Client: The target is the ethyl tert-butyl ether degradation protein EthD: MSTQALLIVHTDVPNEADRASFDQWYDRHLPEALHVFGALRAWRTWSRTDPSKHTAFYEFSSLEEANAAIQSPGNEFDAKWGGRATRTRDIVEVAQRLPD
The starting minibinder is: SEEKRKKLEKLKERLEEIFQEALEKVKNSPKKADRIEAVFDFYQAVEELESEDIDVEDGEELVESYKSYFEFIVEQR

Modelled complex:
């Protein structure tokens, strides 16, 4: 299956004291989200130029699937991390993938 | 033991409530996004239960069995 769209979840975790627990929580969360979204694959990163920035990537075979995922409000995240982490989400379409 | 049996029964009752509440949300959610949210609510409720320091032998296995069963049910078409 070819990736046609991604859901990108940016999270800012401004307090250094929260980052280890956020990282540990996401170790559990990423596989759950991969399954629940029906994504083709997922990965996540910590920025090395701004250590407060965490990003999760979910690949989908269609924009329709990515749209279904982003329309989920994410109350679980807000209940756990509200006040300690601020997230934004974007859906992007693959314009080019190399090697092709 | 009787103490272990009572603790497991209590844990099972709590897991059953979490399971049934989440399952009802999934069943009552015609939009995929709402079903996705209901499944995340289930995982959150289970995580909260686990954070209460499960104090019974085999309790973690019981929790995992409910997670696996829920996942199986929501994957069916």
């Amino acid at each position: 299956m070819s990736t046609q769209a991604l859901l990108i979840v940016h999270t800012d975790v401004p307090n250094e004291a929260d980052r280890a627990s956020f990282d540990q929580w996401y170790d559990r969360h990423l596989p759950e989200a991969l399954h629940v979204f029906g994504a083709l694959r997922a990965w996540r990163t910590w920025s090395r130029t701004d250590p407060s920035k965490h990003t999760a990537f979910y690949e989908f075979s269609s924009l329709e699937e990515a749209n279904a995922a982003i329309q989920s409000p994410g109350n679980e995240f807000d209940a756990k991390w509200g006040g300690r982490a601020t997230r934004t989400r974007d859906i992007v379409e693959v314009a080019q993938r190399l090697p092709d | 033991s009787e103490e272990k049996r009572k603790k497991l029964e209590k844990l099972k009752e709590r897991l059953e409530e979490i399971f049934q509440e989440a399952l009802e949300k999934v069943k009552n959610s015609p939009k995929k996004a709402d079903r996705i949210e209901a499944v995340f609510d289930f995982y959150q409720a289970v995580e909260e239960l686990e954070s209460e320091d499960i104090d019974v032998e085999d309790g973690e296995e019981l929790v995992e069995s409910y997670k696996s069963y829920f996942e199986f049910i929501v994957e069916q078409r």

Consultant: Every structure and binding outcome we discuss is a computational prediction, and none comes from an assay.

Client: The first mutant of the binder is I36→V/E47→R/E50→H. How does it fare?

Consultant: Predicted affinity is lower. All three positions lie in binder helix 2. I36 rests against target V36, F37 and S72, E47 hydrogen-bonds to target W25 and pairs with K80, and E50 forms a salt bridge with target R28. The mutant has no reliable binding pose. A smaller hydrophobic side chain and the loss of two acids facing basic residues could each contribute. The starting design remains the parent sequence, the one we build on.

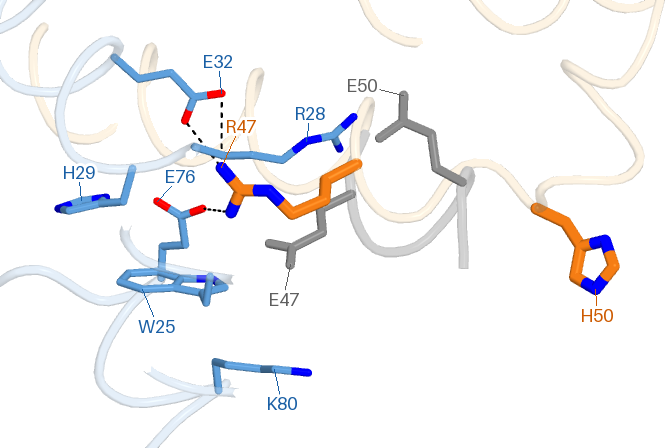
E47→R/E50→H near target W25, R28, E76 and K80, with old side chains gray, new ones orange and target residues blue. Only one of the repeated predictions is pictured each time, with dashes for its possible hydrogen bonds; a bond that most other predictions lack is treated as absent in the text.

Client: What about E37→W/K67→Q?

Consultant: That is predicted to impair binding severely. Binder E37, in helix 2, hydrogen-bonds to target S72 and N75 and to the backbone of G74 and N75. Tryptophan cannot accept those bonds as a carboxylate does. Replacing K67 in helix 3 removes a positive charge near target R28, which looks harmless, so I suspect position 37, though the mutant cannot be placed with confidence.

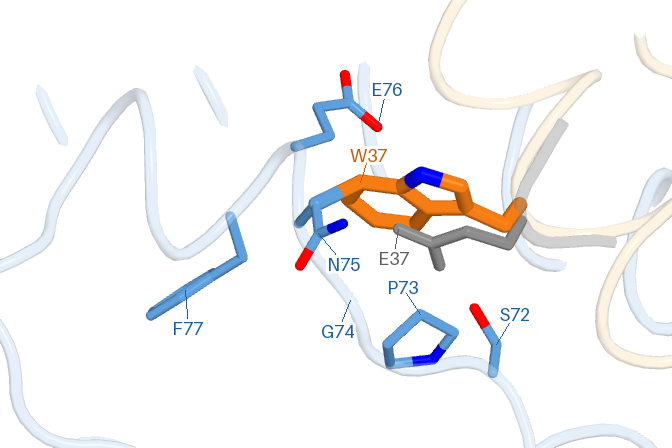
E37→W beside target S72, P73, G74 and N75.

Client: And K32→F/V39→L?

Consultant: Predicted affinity is far lower. In the parent sequence, these helix 2 residues touch target A68 and V36, respectively. Both replacements are bulky and hydrophobic, and may crowd a close fit. With no dependable model of the mutant complex, that remains a guess.

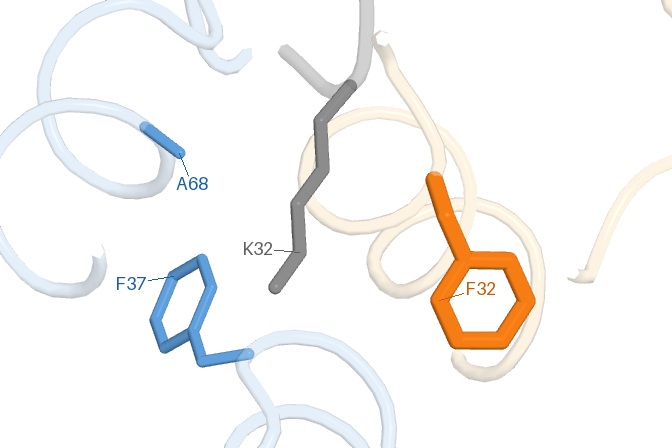
K32→F, overlaid on the parent sequence's pose, with target F37 and A68.

Client: What happens with A33→M/Y43→R?

Consultant: A large loss of affinity is predicted. In binder helix 2, A33 sits against target Q71, while Y43 lies over target E32 and V36. The new contacts are uncertain. Methionine may need too much room, and arginine, despite the nearby acid, may be a poor substitute for a flat aromatic ring.

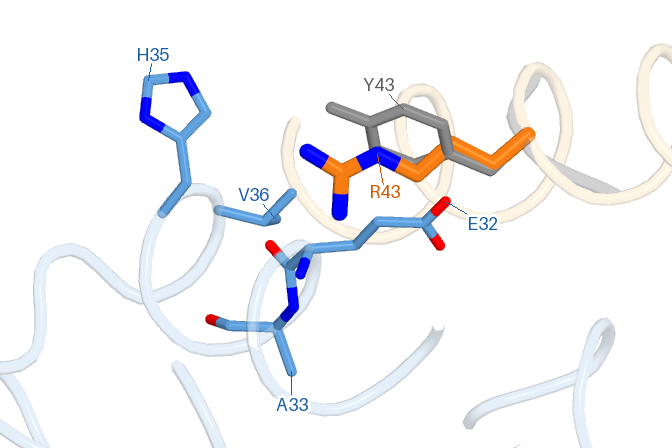
Y43→R, overlaid on the parent sequence's pose, with target E32, H35 and V36.

Client: How does A33→Y/E75→S compare?

Consultant: It is predicted to impair binding, and no clear pose emerges. Tyrosine puts a large ring where alanine meets target Q71. In binder helix 3, serine is probably too short to keep the hydrogen bond and packing that E75 makes with target H35. Either could account for the loss.

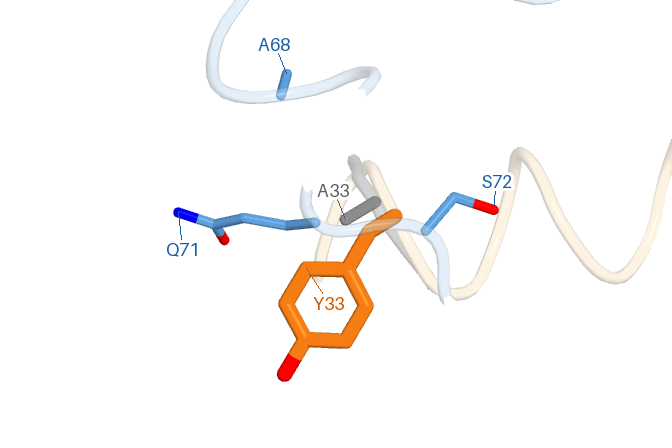
A33→Y near target A68, Q71 and S72.

Client: And A33→Y/Q44→R?

Consultant: Again, predicted affinity is lower. Binder Q44, in helix 2, contacts target E76, so arginine might seem a natural partner, but there is no trustworthy pose to show such a pairing. Each of these mutants with a bulky residue at 33 loses, suggesting limited space by target Q71, although each carries another substitution.

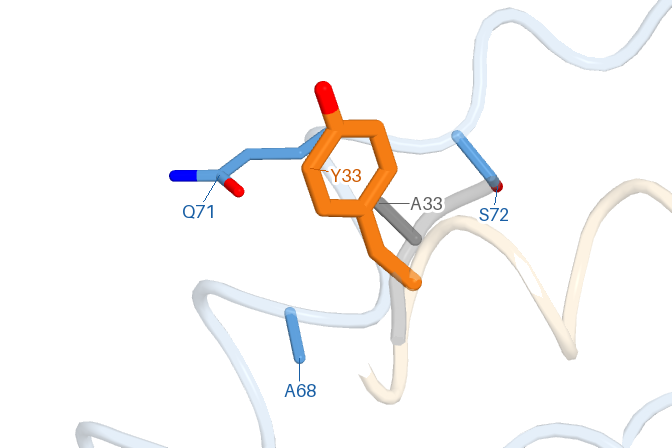
A33→Y with target Q71 and its neighbors A68 and S72.

Client: What does Q44→G/S51→D do?

Consultant: It is predicted to improve binding. Further along helix 2, S51 has no stable target contact, whereas aspartate there forms a salt bridge with target K80. Glycine at 44 gives up most of the contact with target E76. The new charge pair is a plausible cause, though shedding the glutamine may also help. Both substitutions enter the parent sequence.

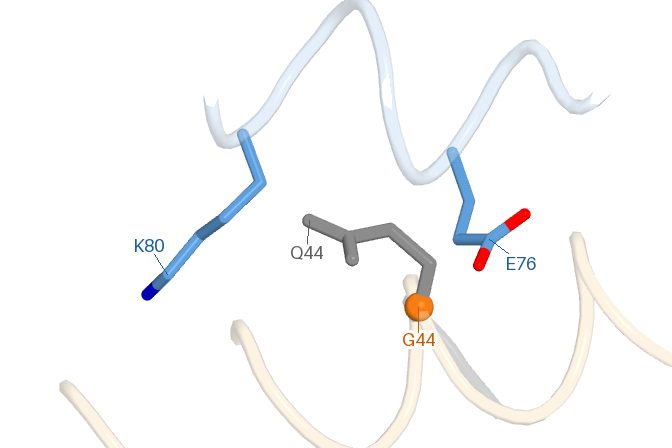
Q44→G near target E76 and K80.

Client: How about A33→S/E71→K?

Consultant: Predicted affinity is essentially unchanged. Serine is small and keeps alanine's contact with target Q71. In binder helix 3, lysine at 71 leans on target H35, which the glutamate only grazes, but the added contact brings no evident gain. Neither substitution is kept.

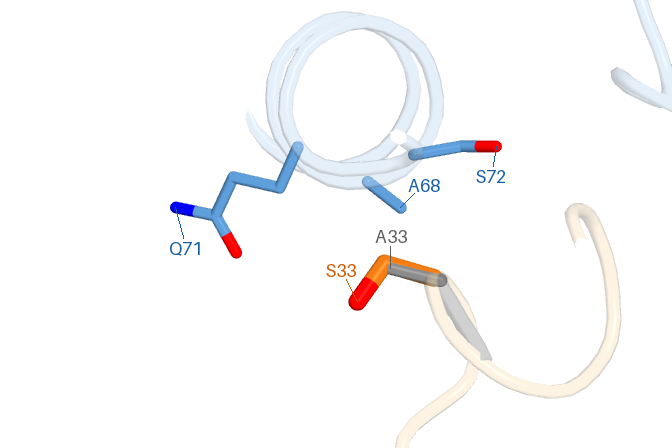
A33→S near target A68, Q71 and S72.

Client: What comes of A22→G/E47→Y/D53→N?

Consultant: Predicted affinity is higher. Binder position 47 trades its bonds with target W25 and K80 for packing against target R28 and E32, plus a hydrogen bond to E32. Tyrosine suits such a surface, since its ring can lie along charged side chains while its hydroxyl bonds to a polar tip. Binder K67 also gains a salt bridge with target E32 and no longer sits close to the like-charged R28. Binder positions 22 and 53 make no lasting target contact, so I infer that the tyrosine matters most. All three carry forward.

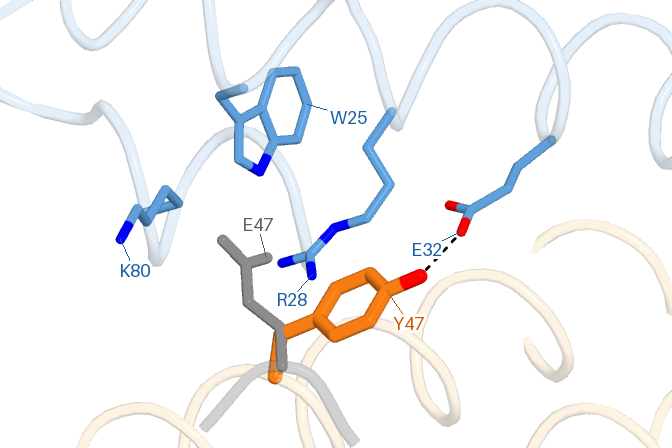
E47→Y among target W25, R28, E32 and K80.

Client: And Y43→H/G44→T?

Consultant: Predicted affinity falls sharply, so the parent sequence stands. Histidine still meets target E32, and threonine, like glycine, only brushes target E76, so the direct contacts explain little. Elsewhere, binder E71 gains contact with target H35, while binder E37 and D41 end up near target E76. Repulsion among those last three acids may contribute.

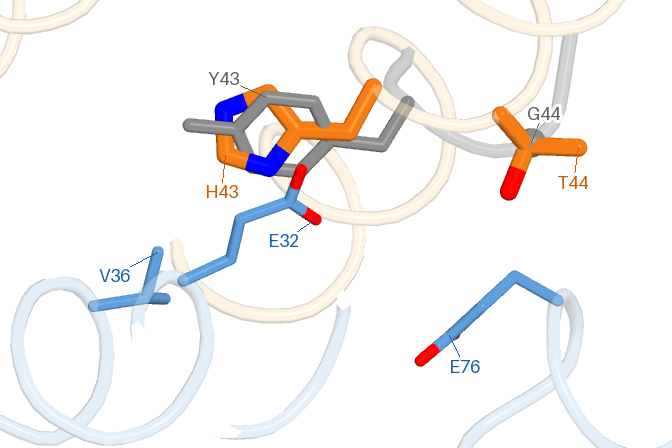
Y43→H/G44→T with target E32, V36 and E76.

Client: What is the outcome for G59→A/E71→D?

Consultant: This pair is predicted to improve binding, and it joins the parent sequence. Neither helix 3 position touches the target consistently, before or after. However, binder Y43 gains packing against target V36, and binder K67 against target E32. Alanine favors a helix more than glycine does, so a steadier scaffold is one possible reason.

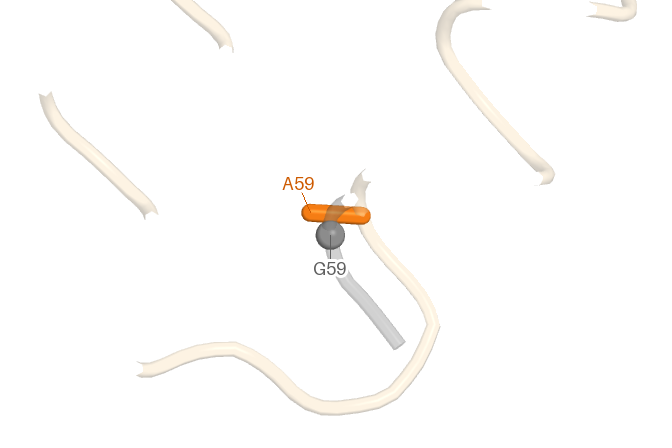
G59→A, with no target residue close enough to draw.

Client: How does K10→E/K12→E/L23→K do?

Consultant: Its predicted affinity is much lower. These helix 1 positions stay off the interface, yet binder E75 loses its hold on target H35, and binder K67 loses its packing against target E32. The effect appears indirect: a charge in place of leucine may disturb the binder's fold, or the two charge reversals may matter.

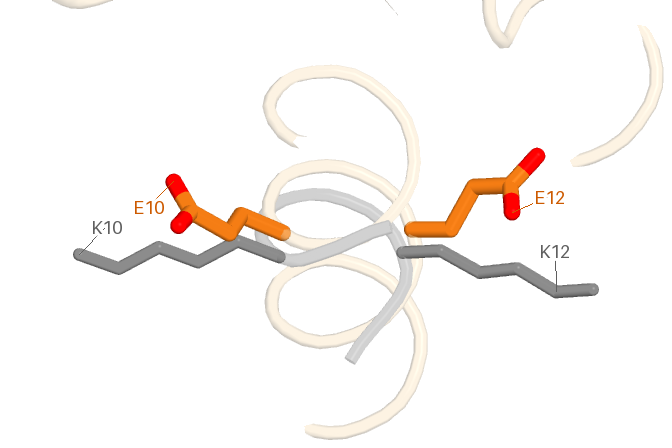
K10→E/K12→E, with no target residue within drawing range.

Client: And E2→L/K12→E?

Consultant: Predicted binding stays about level, and neither is retained. Both sit in helix 1, without steady target contacts in either form. K12→E seems tolerated here, which shifts suspicion in the previous mutant toward K10→E, L23→K or the combination.

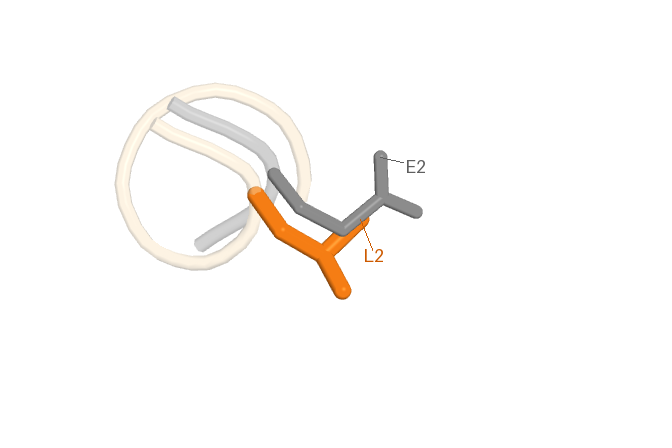
E2→L, with no target residue near enough to show.

Client: What about E21→Q/E37→D/Y69→R?

Consultant: The mutant is predicted to impair binding. Aspartate at 37 keeps the hydrogen bonds to target N75 and the G74 and N75 backbone, but loses the one to S72 and the packing against G74. Binder A33 gains contact with target S72, while binder E75 loses packing with target H35. Glutamate's extra reach probably matters, although binder positions 21 and 69, both off the interface, could act through the fold.

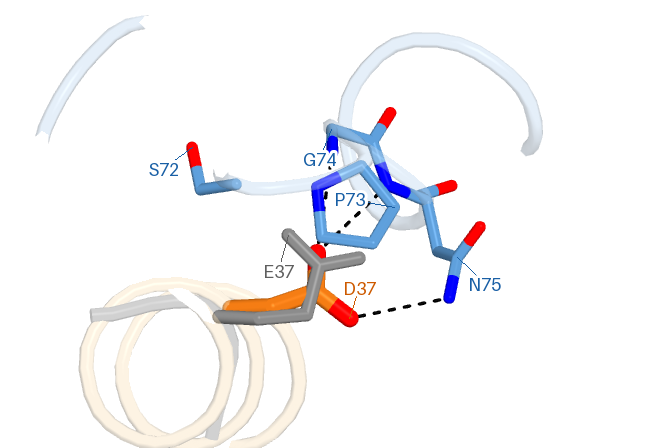
E37→D beside target S72, P73, G74 and N75.

Client: What does E37→H/F40→R give?

Consultant: Far lower predicted affinity, with no convincing pose. Binder F40, in helix 2, nestles among target H29, A33, V36 and F37, a largely nonpolar patch where arginine's charge would be costly to bury. Histidine is also unlikely to reproduce E37's hydrogen bonds around the target's S72 to N75 segment. The two effects cannot be separated.

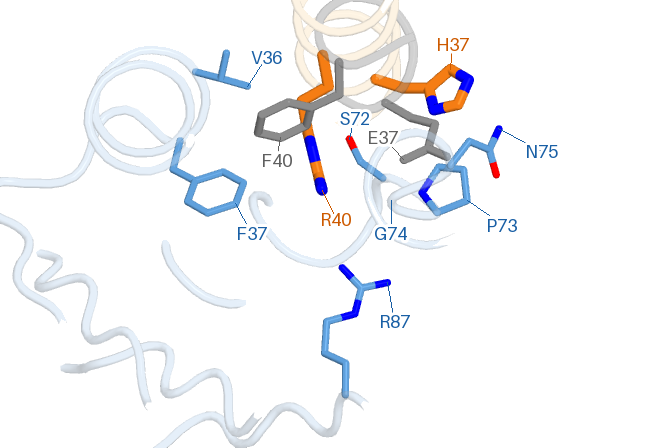
E37→H/F40→R with target V36, F37, S72, G74 and N75.

Client: And S29→A/V46→I?

Consultant: Here predicted affinity is higher, and both pass into the parent sequence. Binder position 29 is in a loop and 46 is in helix 2. Neither has a persistent target contact before or after, so the contacts don't explain the gain. Better packing within the binder is a possibility.

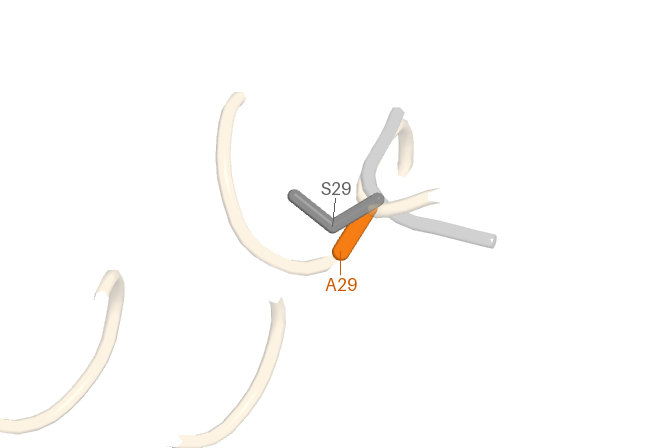
S29→A, with no target residue close enough to draw.

Client: How does A33→S/E48→A turn out?

Consultant: No appreciable change in binding is predicted. Serine touches target A68 as well as Q71, while position 48 in binder helix 2 stays off the interface with either side chain. The parent sequence stays as it is.

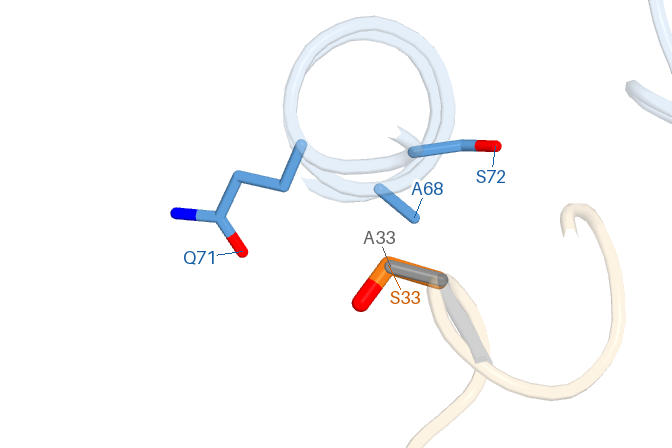
A33→S beside target A68, Q71 and S72.

Client: What about K6→E/N28→K/A33→S?

Consultant: Predicted affinity is again about the same, so none is adopted. The helix 1 positions, 6 and 28, make no regular target contact, and serine once more adds target A68 to the Q71 contact. Alanine and serine look roughly interchangeable at 33.

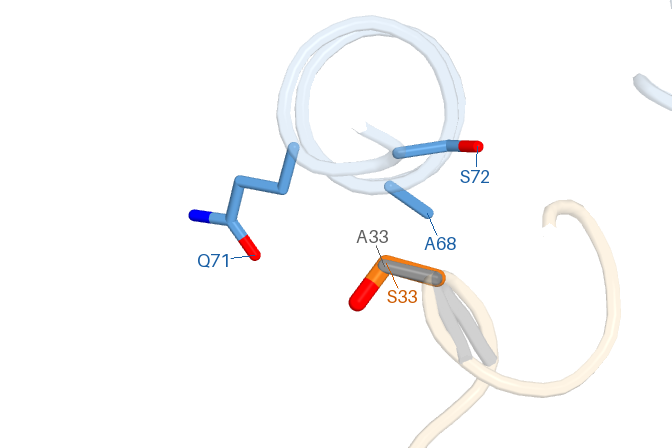
A33→S with target A68, Q71 and S72.

Client: Which design is best overall?

Consultant: The one carrying A22→G/S29→A/Q44→G/V46→I/E47→Y/S51→D/D53→N/G59→A/E71→D. Its predicted affinity is far higher than the starting design's, and its interface is modelled with confidence. Its sequence is: SEEKRKKLEKLKERLEEIFQEGLEKVKNAPKKADRIEAVFDFYGAIYELEDENIDVEDAEELVESYKSYFDFIVEQR

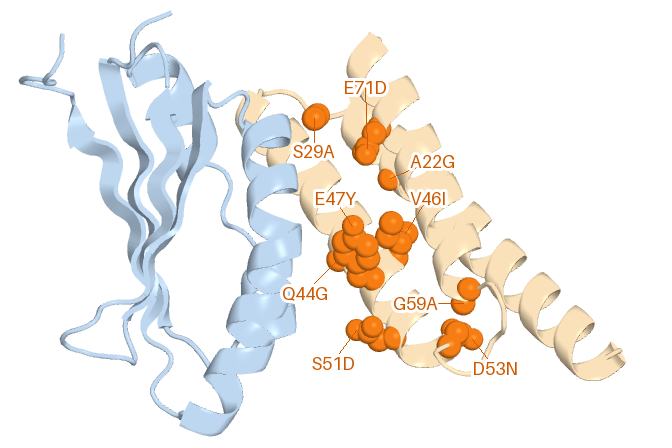
The whole final complex, with the target pale blue, the binder pale orange and side chains that differ from the start as orange spheres.

Client: So what does this target want from a binder?

Consultant: The predictions favor a helix that lays hydrophobic side chains, here I36, V39 and F40, on the patch around target V36 and F37. Beside them, a glutamate at binder 37 hydrogen-bonds to the target's S72 to N75 segment. Tyrosines at 43 and 47 cover target E32, with 47 also reaching R28, and an aspartate at 51 pairs with target K80. From helix 3, a lysine at 67 pairs with target E32 and a glutamate at 75 bonds to target H35. Small residues fit at 33, and glycine is the residue carried forward at 44.

The predictions disfavor mutants that add bulk at binder 32, 33 or 39, shorten or replace E37, put arginine in place of F40 or Y43, or bring acids close to target E76. Scaffold positions deserve care too, since substitutions away from the interface move predicted affinity in both directions. Because every mutant combines substitutions, each preference for a single position remains an inference.